The target is an anti-anti-sigma factor from Rhodocyclales.

Target sequence: MNESARSSRDITVSGELTIYTASEWRDRLIGEMAGTDDLRLQLAEVAEIDSAGLQLLLAAKRQASGEGRQLELANPSAAVRGLFDLLRLDAQLTTDALDQESESGQ

Starting minibinder: SESLYEQQGKITFKILKQKLKKKGVKKFNITEETAIEKYKKAELDAKDPNERFDKFLKTAQELEKEVLKEIEKQ

Backbone model:
């Protein structure tokens, strides 16, 4: 069931998103971000995240925006939400997750 | 309006400061300014966005190791 008419590609991020794994995840995301589709990163299965992992997510979102694409950070796990709460990013990321097709689309 | 290295420096500093606070460390060598400066040097040395990411990742690792050393000094 499509919740949006816009073409969007789901990418699941799972396990650790840390200084030890971020390079691997970056390489995977670069491959997945090929093309012109909007993107949705599903973060429910991220068990651990540190400052490097958050850096990757923000950089990916920034790169997509620079290409005129939306990149939604969706369904953050408890670990991811804990980091977002510390940095007070929760409201923006939650809004993006709920309103992908309109509010984040520059 | 903030540069990438400023944003990354502030983010990293805030996370590391919280870690130090939880361990009861009241005095530490890392400041917001020094974190920003390390990311600034990493960005200036990078030739493209891929290398910038790698250098930012290295910078984060170095700062986390410095924090560990401060915790162990107590």
């Amino acid at each position: 069931m499509n919740e949006s008419a816009r073409s969007s590609r789901d990418i699941t991020v799972s396990g650790e998103l840390t200084i030890y794994t971020a390079s691997e995840w970056r390489d995977r995301l670069i491959g997945e971000m090929a093309g012109t589709d909007d993107l949705r990163l599903q973060l429910a299965e991220v068990a651990e995240i540190d400052s490097a992992g958050l850096q990757l997510l923000l950089a990916a979102k920034r790169q997509a925006s620079g290409e005129g694409r939306q990149l939604e950070l969706a369904n953050p796990s408890a670990a991811v939400r804990g980091l977002f709460d510390l940095l007070r990013l929760d409201a923006q990321l939650t809004t993006d997750a709920l309103d992908q097709e309109s509010e984040s689309g520059q | 309006s903030e540069s990438l290295y400023e944003q990354q420096g502030k983010i990293t500093f805030k996370i590391l400061k919280q870690k130090l606070k939880k361990k009861g460390v009241k005095k530490f060598n890392i400041t917001e300014e020094t974190a920003i400066e390390k990311y600034k040097k990493a960005e200036l040395d990078a030739k493209d966005p891929n290398e910038r990411f790698d250098k930012f990742l290295k910078t984060a690792q170095e700062l986390e190791k410095e924090v560990l050393k401060e915790i162990e000094k107590q």

All structures and binding outcomes here are predictions, with no measured affinities behind them.

The starting design is the first template, the best design so far against which a variant is compared. The first variant carries F56A in the binder's third helix, where the phenylalanine rests against target Q55. The substitution is computed to be neutral, and the template stays. A56 has no steady contact, and as the pose shifts, binder L57 loses target S23. Meanwhile binder L4 reaches target L98, binder T12 hydrogen-bonds to target Q55, and binder E43 forms a salt bridge with target R62. These gains may offset the missing ring.

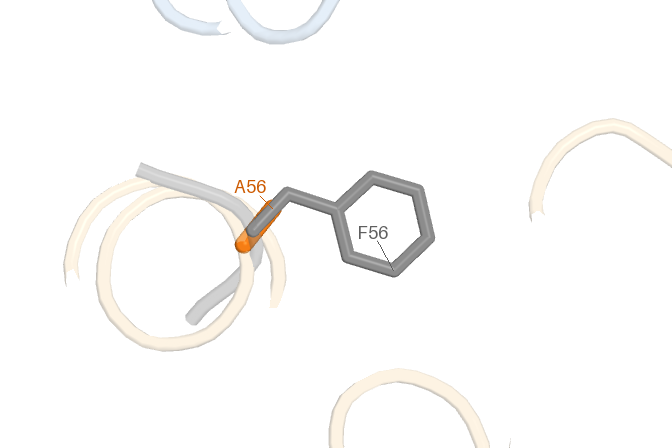
F56A with the old binder laid onto the new pose, old side chain gray and new orange; target residues, blue in the close-ups, are too distant to appear here. Throughout, dashed lines are the polar contacts of just the one model drawn; only those that persist from model to model count as bonds in the text.

The next variant combines I15V, Q18N and N50K. In the binder's first helix, I15 sits against target S51, L83, L86 and L87, and Q18 against L86; binder N50, in the third helix, grazes target R26. Together they are computed to make no real difference and are not kept. V15 loses only L86, which N18 still touches, and K50 stays marginal. Binder F53 gains target A59, and binder E64 bonds to the backbone of target S51. The shorter residues at 15 and 18 keep their original chemistry, which may explain the tolerance.

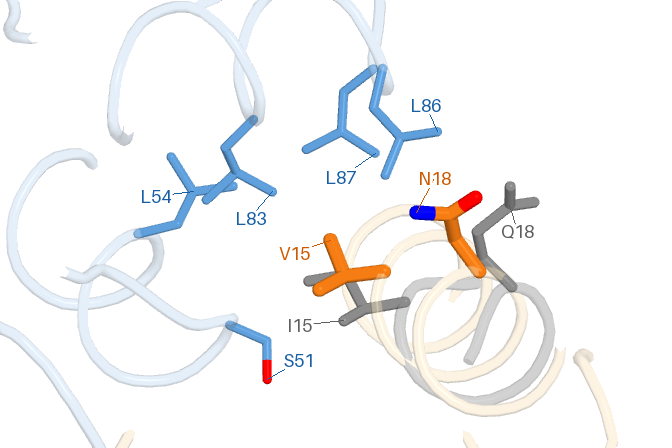
I15V and Q18N with target S51, L54, L83, L86 and L87.

Y39D replaces a tyrosine in the binder's second helix that only brushes target Q55. This is computed to be strongly unfavorable, and no reliable pose emerges. So slight a contact does not explain the loss. The ring may instead support the binder's own helical bundle, which a small, charged aspartate would do poorly.

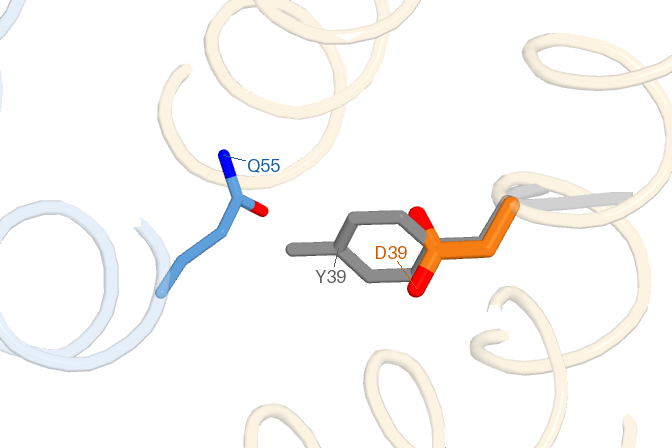
Y39D laid onto the template's pose, with target Q55.

Q18M changes the binder glutamine lying against target L86. The variant is computed to be unfavorable. Methionine still touches L86, and the pose shifts, bringing binder F53 onto target A59. A nonpolar side chain would seem to suit a leucine neighbor, and the contacts leave the decline unexplained.

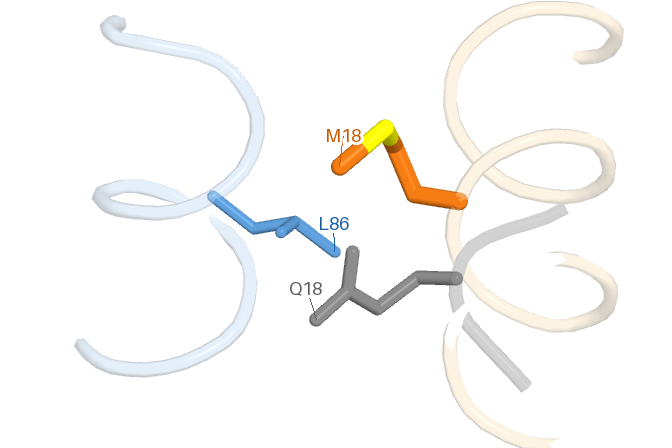
Q18M with target L86.

L4V, I15E and D54N come together. Binder L4 lightly touches target R62, I15 covers target S51 and the leucines at 83, 86 and 87, and binder D54 has no steady partner. The combination is computed to be highly unfavorable, leaving the binder's placement uncertain. Burying a glutamate among leucines is the likeliest cause, although no variant isolates it.

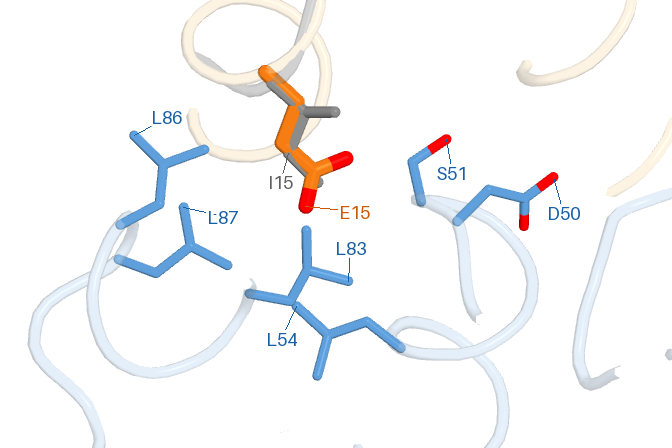
I15E laid onto the template's pose, with target D50, S51, L54, L83, L86 and L87.

Another variant carries Q7S, Q8K and F56Y. Binder Q7 skims target R62, while binder Q8 and F56 both lie against target Q55. The set is computed to be unfavorable. K8 hydrogen-bonds to Q55, but S7 and Y56 make no lasting contact. In the shifted pose, binder L57 leaves target S23 and binder R52 comes close to target R62. Repulsion between these arginines and the lost packing could outweigh the new bond.

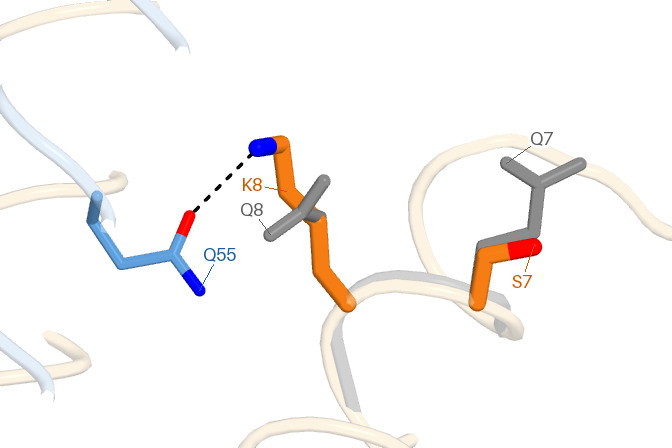
Q8K and Q7S with target Q55, the old binder laid onto the new pose.

E64M alters a glutamate in the binder's third helix that hydrogen-bonds to target S51 while sitting near the like-charged target D50. It is computed to be strongly unfavorable, with no dependable pose. Methionine removes the repulsion but cannot accept a hydrogen bond as a carboxylate does, which suggests that the bond to S51 is worth more than the nearby charge costs.

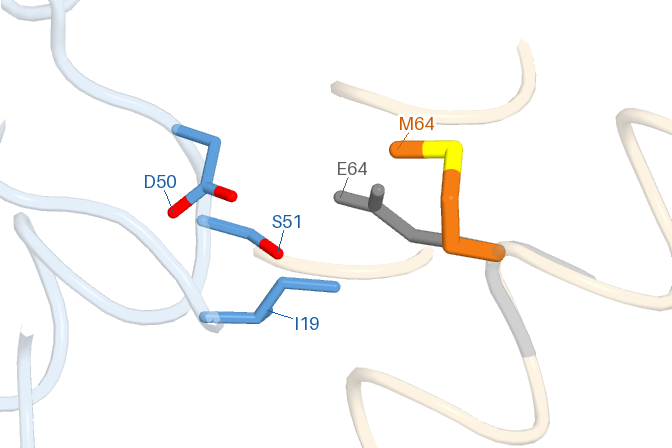
E64M laid onto the template's pose, with target I19, D50 and S51.

Q18L puts leucine in place of the binder glutamine that meets target L86. This substitution is computed to be unfavorable, and the complex has no well-defined arrangement. With both methionine and leucine faring worse, and asparagine tolerated in a combination, the position may be a partly exposed one that suits a polar amide.

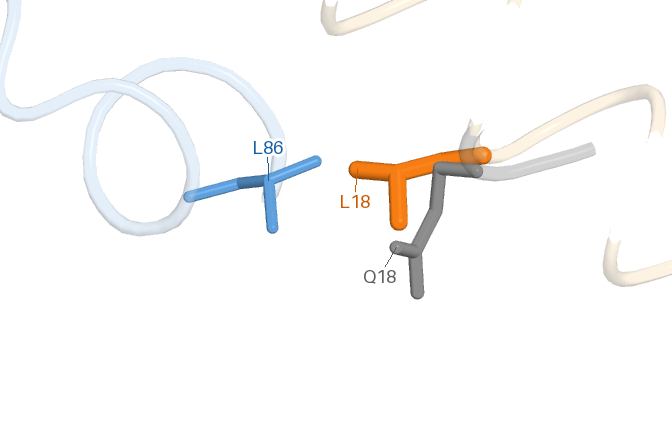
Q18L with target L86.

L57Q changes a leucine in the binder's third helix that nestles against target I19, A22 and S23. The variant is computed to be favorable and becomes the template. Q57 turns to target Q55, lying against it and hydrogen-bonding to it and to the backbone of target A52. Binder F53 also gains target A59, binder K65 reaches target I19, and binder E64 bonds to the backbone of target S51. In this pose, the new polar contacts probably more than repay the leucine's lost packing.

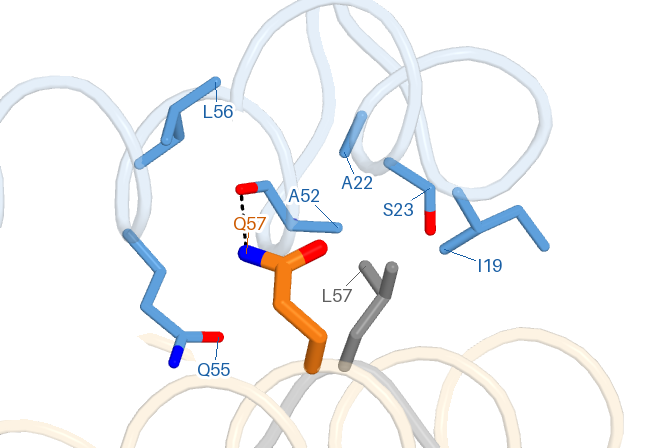
L57Q with target I19, A22, S23, A52, Q55 and L56.

S3D, K14R and F53L follow. Binder S3, in the opening loop, has no steady contact, K14 rests on target L87, and F53 lies against target R26, L56 and A59. Together they are computed to be favorable, and all three pass into the template. D3 just reaches target R62, R14 keeps L87, and L53 adds target I30 to the phenylalanine's partners. The pose shifts so that binder Q7 and the backbone of binder E2 hydrogen-bond to R62, and binder I11 meets target L58. Binder T12 loses its packing on target S51, and Q57 gives up its bonds to A52 and Q55. Better seating of the first helix may explain the gain, but no single substitution can be credited.

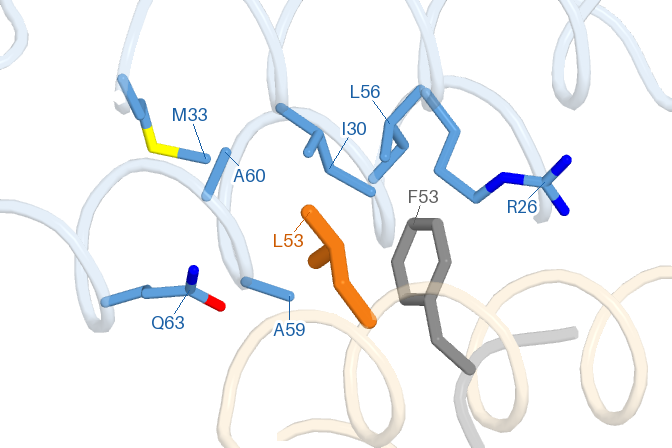
F53L with target R26, I30, M33, L56, A59, A60 and Q63.

T12Y enlarges a residue of the binder's first helix that now only grazes target S51 and Q55. The result is computed to be very unfavorable, and no credible pose is found. A light contact need not mean spare room: the ring may be too bulky for the gap between the helix and the target.

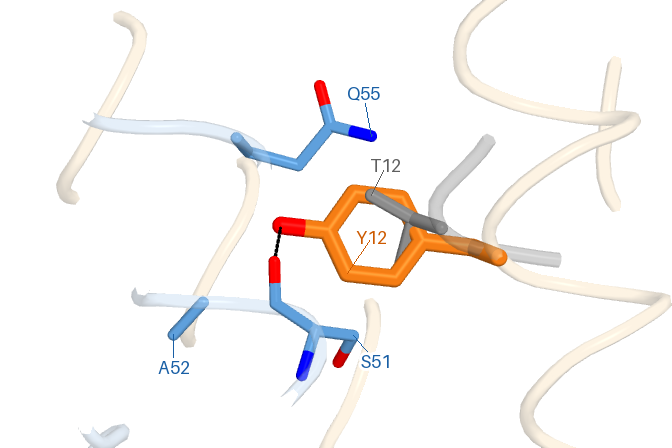
T12Y with target S51, A52 and Q55.

K58Y replaces a lysine in the binder's third helix that has only a glancing contact with target R26. It is computed to be strongly unfavorable, with the docking left unresolved. Tyrosine can stack against arginine, but nothing indicates that it does so here, and the lysine's faint contact does not account for the drop.

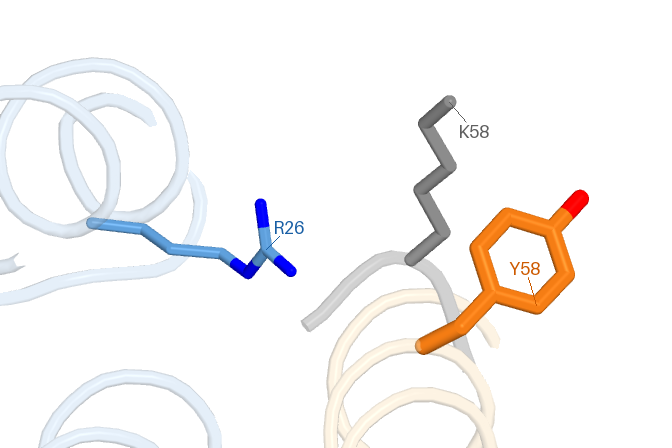
K58Y with target R26.

I15T, Q18Y and Q57Y are made together. In this template, binder I15 contacts target S51, L54, L83 and L87, and Q18 contacts L86. Binder Q57 lies along target A22, S23 and R26 and hydrogen-bonds to the arginine. The trio is computed to be highly unfavorable and yields no trustworthy pose. Threonine brings a hydroxyl into a nonpolar patch, and either tyrosine could crowd its site, but their effects cannot be separated.

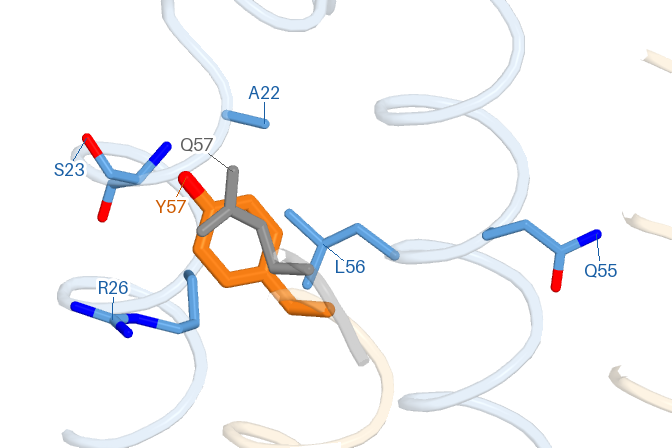
Q57Y with target A22, S23, R26, Q55 and L56.

Q8F, R14G and K17H all fall in the binder's first helix. Q8 leans on target Q55 and A59, R14 on target L87, and K17 has no steady partner. This variant is computed to be strongly unfavorable, without a settled pose. Glycine removes the side chain covering L87 and tends to weaken a helix, while phenylalanine cannot hydrogen-bond to Q55 as an amide can; either may contribute.

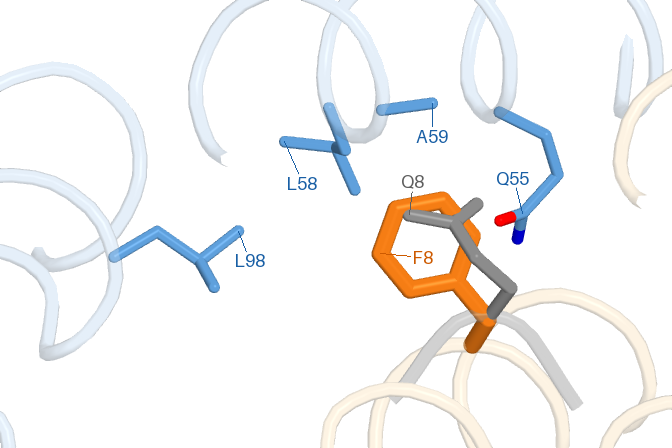
Q8F with target Q55, L58, A59 and L98.

Q57A trims the binder glutamine that lines target A22, S23 and R26. The substitution is computed to be very unfavorable, and the binder cannot be placed reliably. A methyl group probably provides too little packing and offers no hydrogen bond in exchange.

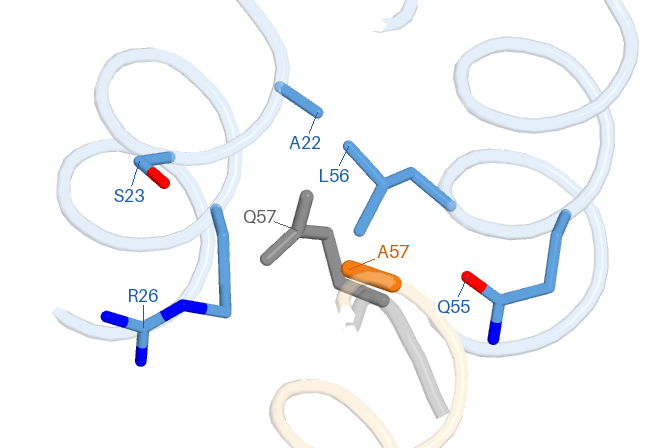
Q57A with target A22, S23, R26, Q55 and L56.

E64R reverses the charge of the binder glutamate, which lies against target I19 and the like-charged D50 and hydrogen-bonds to S51. The reversal is computed to be strongly unfavorable, with no convincing pose. Arginine might in principle pair with D50, but it is longer and donates hydrogen bonds instead of accepting them. Together with E64M, this points to a need for an acceptor at target S51.

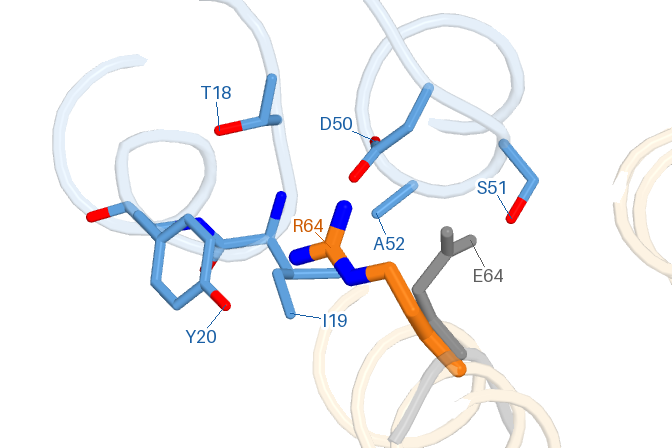
E64R laid onto the template's pose, with target T18, I19, Y20, D50, S51 and A52.

D3E, Q18M and F56H form the next variant. Binder D3 brushes target R62, Q18 rests on target L86, and F56 lightly touches target Q55 and A59. Their joint effect is computed to be highly unfavorable. E3 and M18 keep the old contacts and H56 has no steady one, while binder I15 loses target L54 and binder L16 loses target S51. The first helix appears less well seated. Q18M was unfavorable alone in the starting design, but may not account for the whole decline.

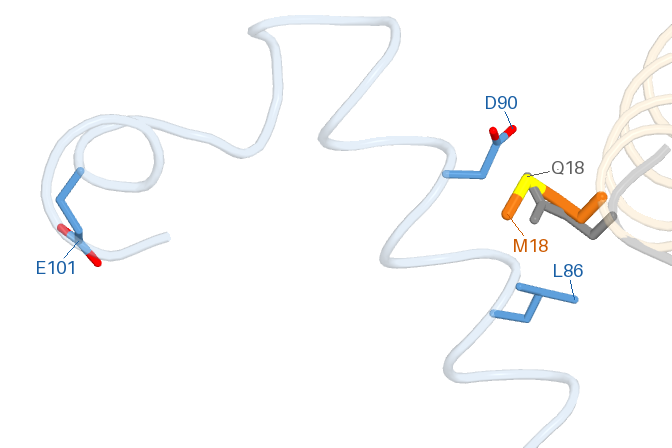
Q18M with target L86, D90 and E101.

Q57L restores leucine where the binder glutamine contacts target A22, S23 and R26 and hydrogen-bonds to R26. It is computed to be strongly favorable and gives the new template. L57 keeps the same neighbors without the hydrogen bond. Binder E64 gains a bond to the backbone of target S51, and binder L16 loses its contact with that serine. The contrast with L57Q probably reflects context. Glutamine helped when it reached A52 and Q55, but after the pose shift that came with S3D, K14R and F53L, leucine seems the better fit against A22 and the nonpolar stem of R26.

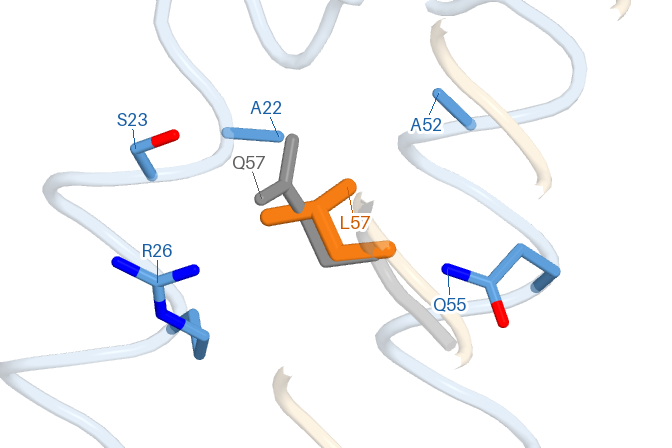
Q57L with target A22, S23, R26, A52 and Q55.

A60E changes an alanine in the binder's third helix that sits against target A52 and Q55. The variant is computed to be strongly unfavorable and has no reliable pose, so the template stays. The helix probably lies too close to the target for a long side chain, and the added charge would be near target D50.

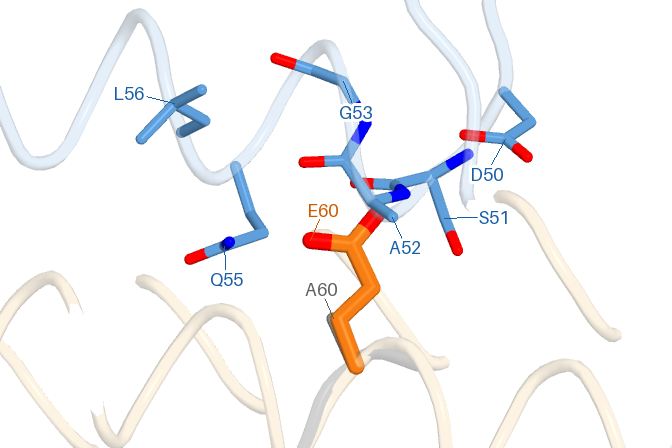
A60E laid onto the template's pose, with target D50, S51, A52, G53, Q55 and L56.

The best design overall is the Q57L variant. It differs from the start by S3D, K14R and F53L, since position 57 has returned to leucine. It is predicted to bind far better than the starting design, with a confidently modelled interface.

Final minibinder: SEDLYEQQGKITFRILKQKLKKKGVKKFNITEETAIEKYKKAELDAKDPNERLDKFLKTAQELEKEVLKEIEKQ

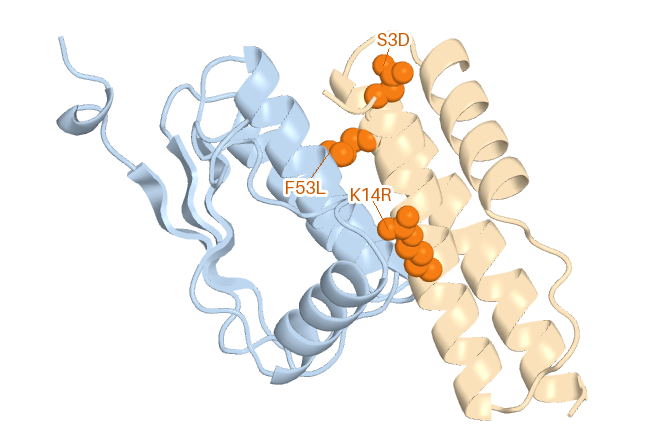
The final complex, with the target pale blue, the binder pale orange and side chains that differ from the start as orange spheres.

Against this target, the predictions favor a binder that presents its first and third helices. In the first, nonpolar I11 and I15 cover the patch formed by target L54, L58, L83 and L87, with R14 also resting on L87. An amide at binder position 18 suits the edge beside target L86. Binder Q8 hydrogen-bonds to target Q55, while Q7 and the backbone of E2 hold target R62.

In the third helix, the predictions favor leucine at 53, against target A59, though it was only tried alongside S3D and K14R. With those in place, they favor leucine at 57, against target A22, S23 and R26. Position 60 appears to need a small residue facing target A52 and Q55, and position 64 a glutamate bonding to the side chain and backbone of target S51, despite nearby D50. Polar contacts complete the modelled interface: binder N50 with target Q63, binder D54 in a salt bridge with target R26, and binder Q61 with the backbone of target I19.

The predictions argue against tyrosine at binder position 12, methionine or leucine at 18, alanine at 57, glutamate at 60, and methionine or arginine at 64. Polar residues at 15 also look risky, though they appeared only in combinations. Binder Y39 and K58 are best retained despite their faint contacts, and a preference found in one pose is worth checking again once the pose moves.